User: The target is a DUF4224 domain-containing protein from Alcaligenaceae.

Target sequence: MTTILPKADLVELTGYHLAAKQKNVLDQLGIPYKEVSGRPIVLSEHVTAWVEGRKIKKSVEPDFSMVR

Starting antibody Fv, with the heavy chain (HC) and light chain (LC) each numbered sequentially: VH: QVQLVQSGAEVKKPGASVKVSCKASGYSFRFYQIHWVRQAPGQGLEWMGTINPFTDKTNYAQKFQGRVSMTRDTSTSTVYMELSSLRYEDTAVYYCARKANTRSSSDYDYSGNYLDYWGQGTLVTVSS VL: QSVLTQPASVSGSPGQSITISCTGTSSDVGDFDYVSWYQQHPGKAPKLMIYEDSERASGVSSRFSGSKSGNTASLTISGLQAEDEADYYCFSVLRNGYYVFGGGTKLTVL

Structure prediction before any mutation:
């Protein structure tokens, strides 16, 4: 069950609107993301695992064909 | 600076409920769990449960299941712990504490299962 | 289920070293997550001293060190000072996903 972190939540998490700065924060926090057209796409499950101190399973990739 | 400020002391009768607040500041409130820990007079620390403000999910110690409710208000960066059906043995200082989010050095193995910042504590006295 | 076991008290003289243990069983805490240690002075909130078994929290004296071997975590305080007199608690997550404090250890500096 894979849900993409909403853009507003990504801004709140990272403190930035600019994709480059968002990626820099995600790298510092150790939260995985994939780039689509230079913008970071983050799974909500990975943020939840990070908040809860759990291992992230990397065997599931989001379906980026549904991203506008 | 990270700060957790709790509501003031309460005196309650047996059978009543108490709701303690914990206002957070200095960090991104939604993305850090808040744990509740109590300490009866002369006794050790007792873990009560946690709330994830990002998902609103809670995890309560079995001892308190059915009597405790933890909620959050993201607009005020505040967590609440409500304990119902109070008994004399619920007399304690109640603490909120923030769970850290520390990444392990590889493989996305998050290991921040420690409480880095604590509120000042709220004394709840249950007496007739 | 087993809990984290700490000695009820330990004591030492100024300048000495002491060690406080925190032991679980292999069925409950043998492959458990990291241990953290908290200091509590009377009337005060607990303060994080050591996290992830051995890492010192910001501002904590290098006299405090932590280690873990098997199912026993240890907090060592070297060069004891009067202000080290306090209660000390270990903390970790159990197999069932619940968190637990050890019973606490009262350190007396004689």
């Amino acid at each position: 069950m894979t849900t993409i972190l909403p853009k507003a939540d990504l801004v709140e998490l990272t403190g930035y609107h600019l994709a480059a700065k968002q990626k820099n924060v995600l790298d510092q926090l150790g939260i995985p993301y994939k780039e689509v057209s230079g913008r970071p796409i983050v799974l909500s499950e990975h943020v939840t695992a990070w908040v809860e101190g759990r291992k992230i399973k990397k065997s599931v990739e989001p379906d980026f064909s549904m991203v506008r | 600076q990270v700060q957790l400020v709790q509501s003031g002391a309460e005196v309650k009768k047996p059978g009543a409920s108490v709701k303690v607040s914990c206002k957070a500041s200095g960090y991104s409130f939604r993305f850090y769990q808040i744990h509740w820990v109590r300490q009866a007079p002369g006794q050790g620390l007792e873990w009560m449960g946690t709330i994830n403000p990002f998902t609103d999910k809670t995890n309560y110690a079995q001892k308190f299941q059915g009597r405790v409710s933890m909620t959050r208000d993201t607009s005020t960066s505040t967590v609440y712990m409500e304990l119902s059906s109070l008994r004399y043995e619920d007399t304690a200082v109640y603490y909120c504490a923030r769970k850290a989010n520390t990444r392990s050095s590889s493989d996305y193995d998050y290991s921040g299962n420690y409480l880095d910042y604590w509120g000042q504590g709220t004394l709840v006295t249950v007496s007739s | 289920q087993s809990v984290l076991t700490q000695p009820a008290s330990v004591s030492g003289s100024p300048g000495q070293s002491i060690t406080i243990s925190c032991t679980g069983t292999s069925s409950d805490v043998g492959d458990f997550d990291y241990v953290s240690w908290y200091q509590q002075h009377p009337g005060k909130a607990p303060k994080l001293m050591i996290y992830e078994d051995s890492e010192r929290a910001s501002g904590v004296s290098s006299r405090f060190s932590g280690s873990k071997s098997g199912n026993t975590a240890s907090l060592t305080i070297s060069g004891l000072q009067a202000e080290d007199e306090a209660d000390y608690y270990c903390f970790s997550v159990l197999r069932n996903g619940y968190y637990v404090f050890g019973g606490g250890t009262k350190l007396t500096v004689l």

Model: All structures and effects here come from computation and interface scores, with no experimental measurement.

User: What happens with HC R30E and LC Y99N together?

Model: Computed binding goes down sharply. HC Arg30, in CDR-H1, forms salt bridges with the target's helical Asp9 and Glu12, while LC Tyr99, in CDR-L3, only grazes target Glu52. The variant cannot be placed reliably, so its contacts are unknown. Putting glutamate against an acidic patch is the likelier cause, though neither mutation is isolated.

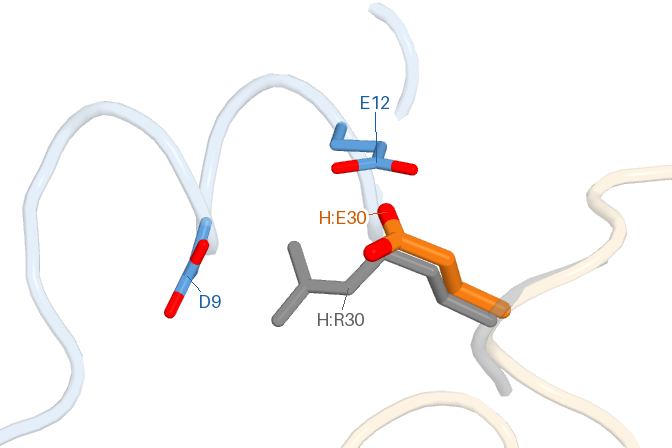
HC R30E laid onto the earlier pose near target Asp9 and Glu12, with the old side chain gray, the new one orange and target residues blue. Each close-up shows one of several predicted models, with close polar atoms joined by dashes; the text counts only contacts that most of the models share.

User: How about HC S28Q with HC R30H?

Model: This is a large predicted loss against the running best, still the starting design. HC Ser28, also in CDR-H1, only brushes target Glu12, and no dependable binding mode emerges for the variant. Histidine is shorter than arginine and mostly neutral, so it probably cannot maintain the salt bridges. The glutamine may contribute too.

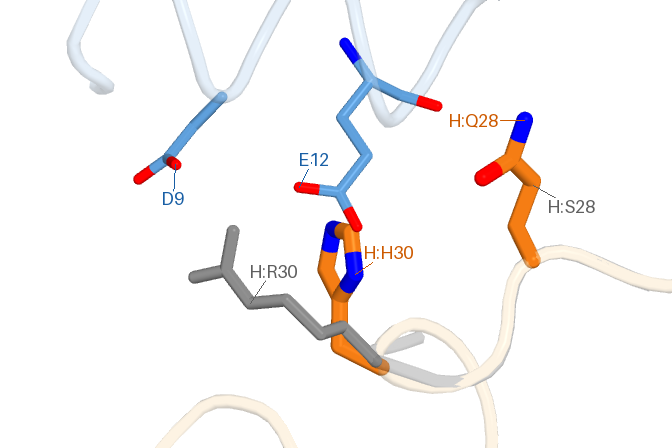
HC R30H and S28Q laid onto the earlier pose near target Asp9 and Glu12.

User: And HC R30H paired with HC Y108W?

Model: The pair is expected to hurt badly. HC Tyr108, in CDR-H3, lies against target Gly30, Pro32, Ile56 and Lys58. The variant's position is too uncertain to show whether the bulkier tryptophan fits there, but removing HC Arg30 is again a plausible cause.

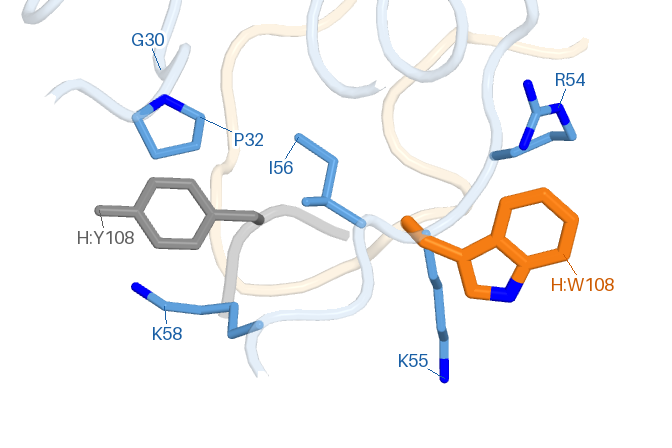
HC Y108W laid onto the earlier pose near target Gly30, Pro32, Ile56 and Lys58.

User: What does LC Y98D do?

Model: Computed binding stays about level. Neither tyrosine nor aspartate at this CDR-L3 position keeps a consistent contact with the target, which may be why such a different side chain is tolerated.

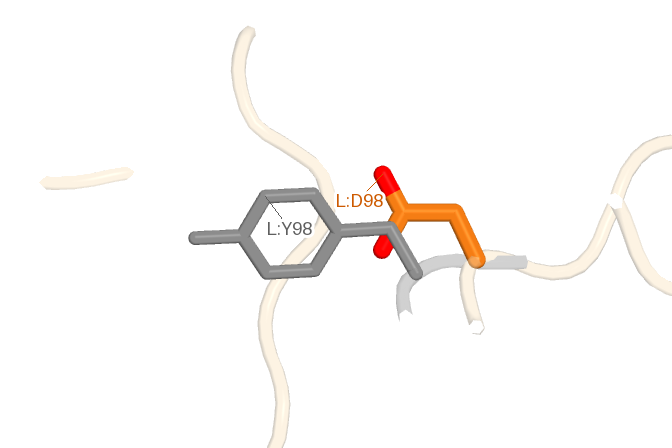
LC Y98D, with no target residue near enough to draw.

User: What about HC Y108N plus HC Y110E?

Model: The variant is comparable to the running best by the score, which is therefore unchanged. HC Tyr110, in CDR-H3, hydrogen-bonds to the backbone of target Gly30 and nestles against Gly30, Trp50, Gly53 and Ile56. The glutamate touches target Lys55 instead, HC Asn108 makes no lasting contact, and HC Lys99 loses touch with target Glu52. The contacts do not explain why giving up so much costs so little.

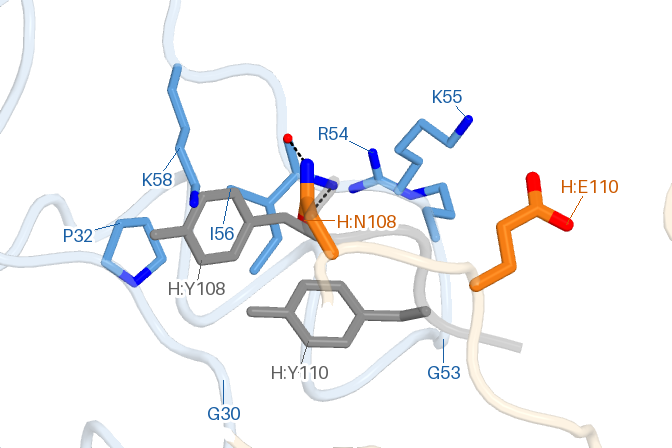
HC Y110E and Y108N near target Gly30, Pro32, Lys55 and Ile56.

User: How do HC F54A and HC D109F fare together?

Model: They are predicted to diminish binding. HC Phe54, in CDR-H2, covers target Leu5, Val47 and Thr48, and HC Asp109, in CDR-H3, rests against target Lys55. The variant has no trustworthy placement. Alanine would leave a largely hydrophobic patch uncovered, and phenylalanine would remove a negative charge beside a lysine, so either could be responsible.

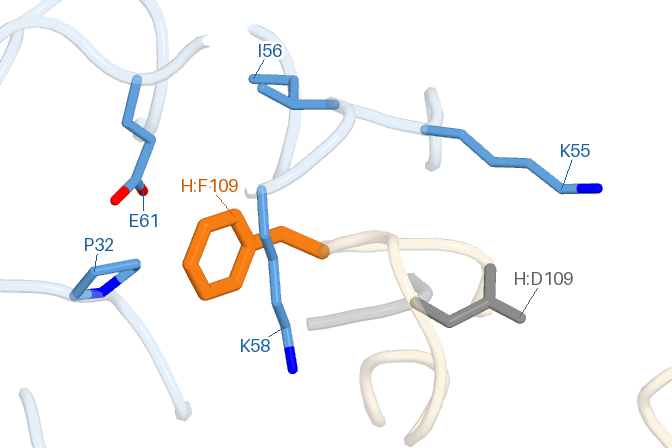
HC D109F near target Pro32, Lys55, Ile56 and Lys58.

User: What is the result of HC R30D with HC Y110S?

Model: It is far inferior by the score, with no reliable bound arrangement. Aspartate would face the like charges of target Asp9 and Glu12, and serine lacks the ring that meets target Trp50 and Ile56. An earlier variant tolerates losing HC Tyr110, so I suspect the charge reversal more.

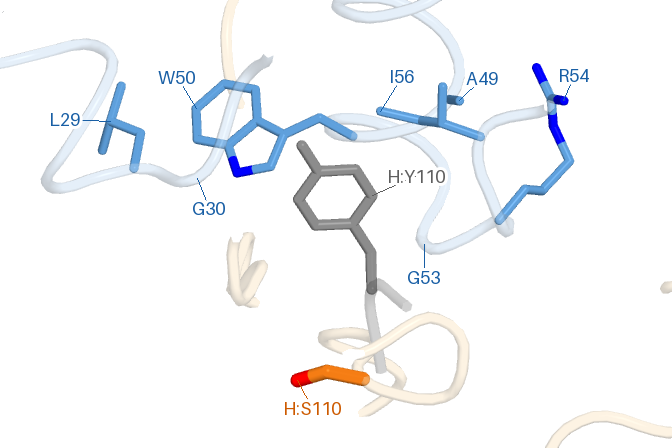
HC Y110S laid onto the earlier pose near target Gly30, Trp50, Gly53 and Ile56.

User: And HC Y108L alone?

Model: Little change is predicted, and it is not carried forward. Leucine gives up the tyrosine's contacts with target Gly30, Pro32, Ile56 and Lys58, while neighboring HC Asp109 gains a salt bridge to target Lys55. That may compensate, or the ring may contribute little to begin with.

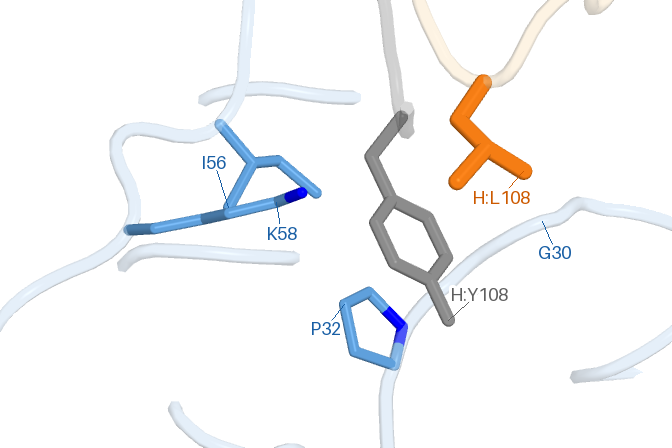
HC Y108L near target Gly30, Pro32, Ile56 and Lys58.

User: What does HC F31V do?

Model: Computed binding goes down steeply. HC Phe31, in CDR-H1, sits against target Glu12, Leu13 and Val47, and with valine the antibody finds no convincing position. Valine is hydrophobic but much shorter, which suggests that this helical surface needs the reach and area of the ring.

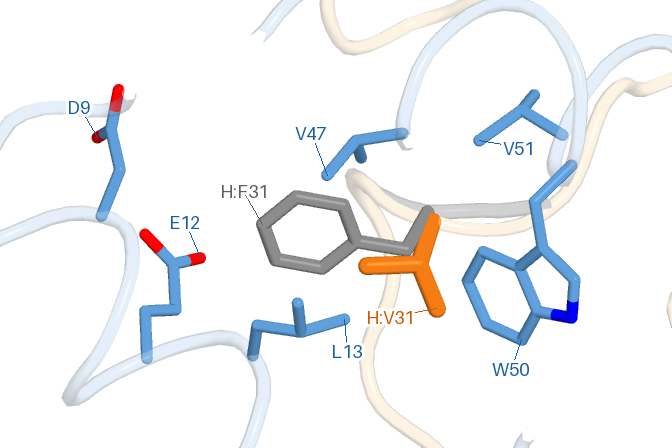
HC F31V laid onto the earlier pose near target Glu12, Leu13 and Val47.

User: How about HC K57R with HC N113Y?

Model: This is a predicted gain, and it becomes the running best. HC Lys57, in CDR-H2, has no persistent contact, whereas arginine forms a salt bridge with target Glu52, despite approaching the positive target Arg54. In CDR-H3, HC Asn113 only skims target Glu52 and Gly53, while tyrosine hydrogen-bonds to the Gly53 backbone.

HC Tyr108 and HC Tyr110 also gain backbone-to-backbone hydrogen bonds with target Ile56 and Arg54, respectively. The loop seems to pair more closely with the target's strand, though the credit cannot be split between the mutations.

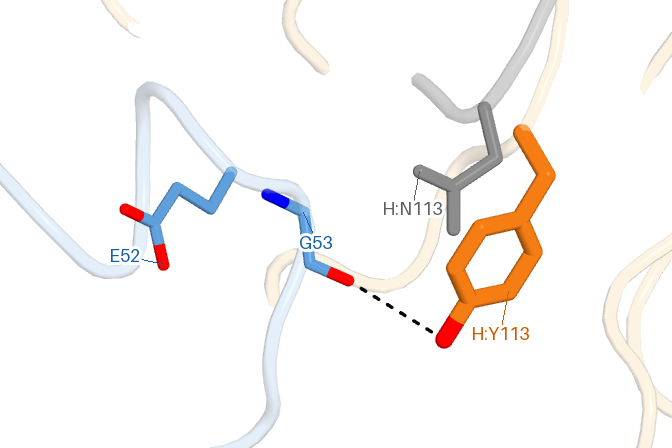
HC N113Y near target Glu52 and Gly53.

User: What happens on adding LC Y99R?

Model: It is predicted to boost binding and is carried forward. The tyrosine hardly reaches target Glu52, and arginine has no stable target contact, so direct contacts do not explain the result.

The effect may be indirect, through CDR-H3. HC Asp109 and HC Ser111 gain main-chain hydrogen bonds to the backbones of target Lys55 and Gly53, respectively, and HC Arg103 meets target Gly30. Meanwhile, HC Tyr108 loses its contacts with target Pro32 and Ile56, including the backbone bond.

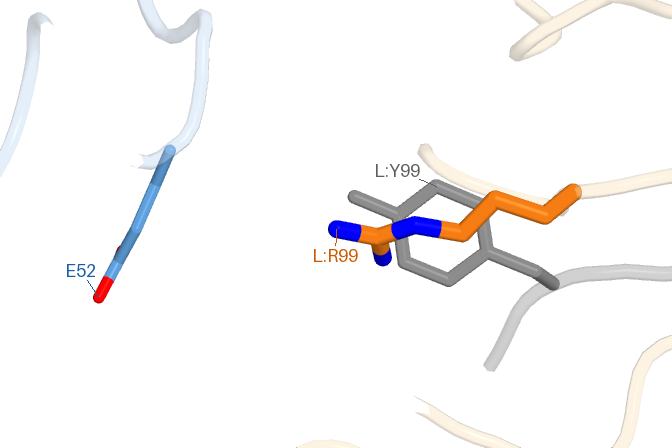
LC Y99R near target Glu52.

User: What about HC R57K together with HC K99R?

Model: The variant is inferior to the running best by the score. Returning to lysine at HC 57 removes the salt bridge with target Glu52. In CDR-H3, HC Arg99 keeps the lysine's hydrogen bond to the target Val51 backbone and adds another to that of Trp50, while HC Arg103 leaves target Gly30. The lost salt bridge may outweigh the new bond, but HC K99R could carry its own cost.

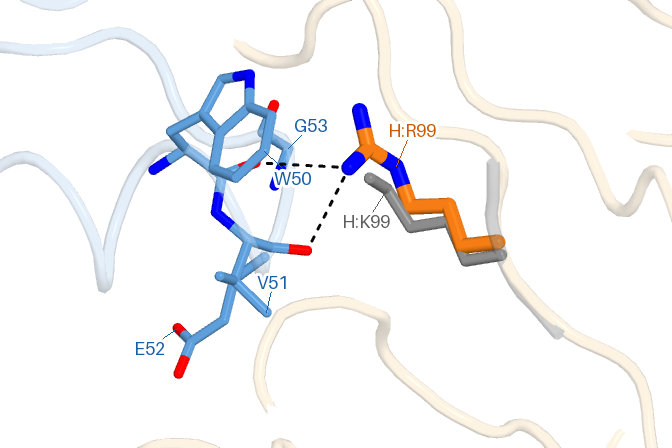
HC K99R near target Trp50, Val51, Glu52 and Gly53.

User: And HC Y113H?

Model: Computed binding goes up, making this the running best. In the preceding model, the tyrosine touches target Gly53 but no longer hydrogen-bonds to it. Histidine does both, so its smaller polar ring may suit that exposed backbone better.

Nearby contacts shift too. HC Lys99 meets target Glu52, HC Tyr108 meets target Gly30, and HC Arg103 moves from target Asp27 and Gly30 to Gln28. HC Asp109 loses its backbone bond with target Lys55.

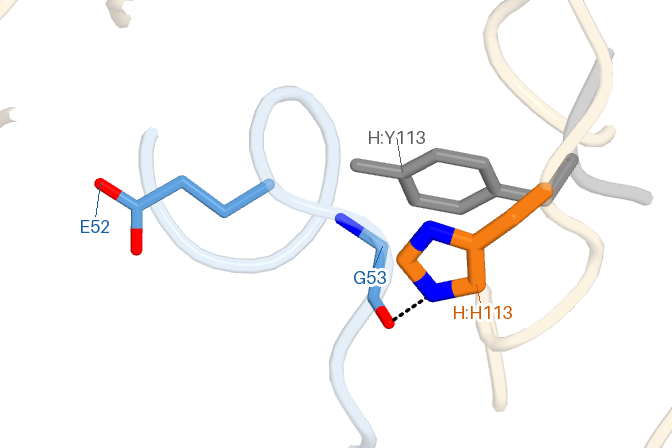
HC Y113H near target Glu52 and Gly53.

User: What do HC T102P and HC R103T do together?

Model: These CDR-H3 mutations are expected to hurt. HC Thr102 has only glancing contact with target Leu29 and Trp50, whereas proline lies against Trp50, with a backbone hydrogen bond to it. HC Arg103 bonds to the target Gln28 backbone and leans on Gln28 and Leu29, which threonine scarcely reaches. Either those lost contacts or proline's constraint on the loop could explain the outcome.

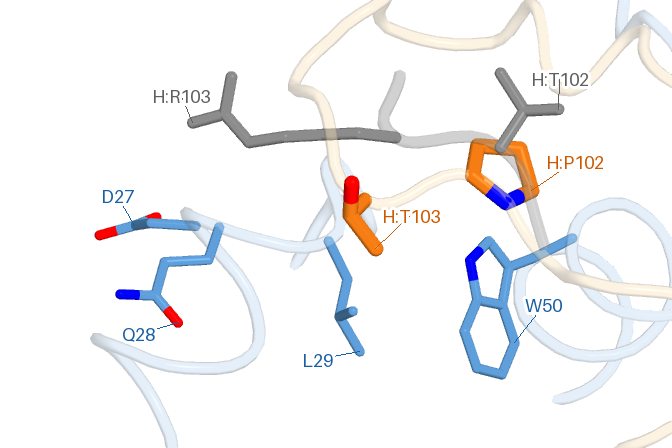
HC R103T and T102P near target Asp27, Gln28, Leu29 and Trp50.

User: And HC R103T by itself?

Model: Computed binding holds roughly steady, and the running best stands. Threonine again loses the hydrogen bond and most contact with target Gln28 and Leu29, so these appear dispensable. That points to the proline, alone or in combination, as the source of the previous predicted loss.

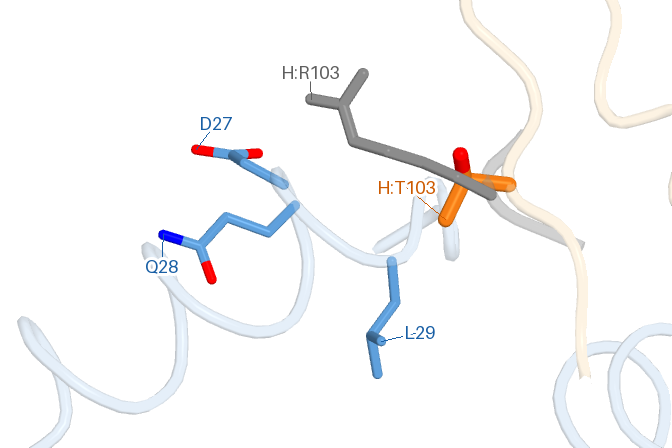
HC R103T near target Asp27, Gln28 and Leu29.

User: Which design is best overall, and what does this target want?

Model: The best carries HC K57R, HC N113H (reached through tyrosine) and LC Y99R. It is far superior to the start by the score, with moderate confidence in the predicted interface.

Final sequence: VH: QVQLVQSGAEVKKPGASVKVSCKASGYSFRFYQIHWVRQAPGQGLEWMGTINPFTDRTNYAQKFQGRVSMTRDTSTSTVYMELSSLRYEDTAVYYCARKANTRSSSDYDYSGHYLDYWGQGTLVTVSS VL: QSVLTQPASVSGSPGQSITISCTGTSSDVGDFDYVSWYQQHPGKAPKLMIYEDSERASGVSSRFSGSKSGNTASLTISGLQAEDEADYYCFSVLRNGYRVFGGGTKLTVL

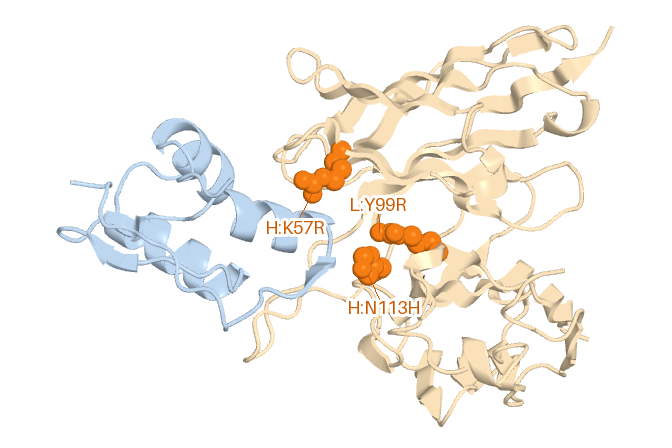
The whole final complex, with the target pale blue, the binder pale orange and side chains that differ from the start as orange spheres.

The predictions favor a heavy-chain interface with a large hydrophobic ring at HC Phe31, against target Leu13 and Val47. They also favor long, positive side chains at HC Arg30, facing target Asp9 and Glu12, and HC Arg57, facing target Glu52, along with an aromatic HC Phe54 over target Leu5 and Val47. The evidence for those three comes only from paired mutations.

In CDR-H3, they favor backbone hydrogen bonding along target Gly53 to Ile56, with a compact polar ring at HC His113. LC Arg99 appears to help indirectly. HC 103, HC 108 and LC 98 tolerate the single substitutions tried, and HC 110 tolerates glutamate in one pairing.

The predictions argue against shrinking HC Phe31 and, less directly, against acidic residues or histidine at HC 30, proline at HC 102, and combining HC F54A with HC D109F.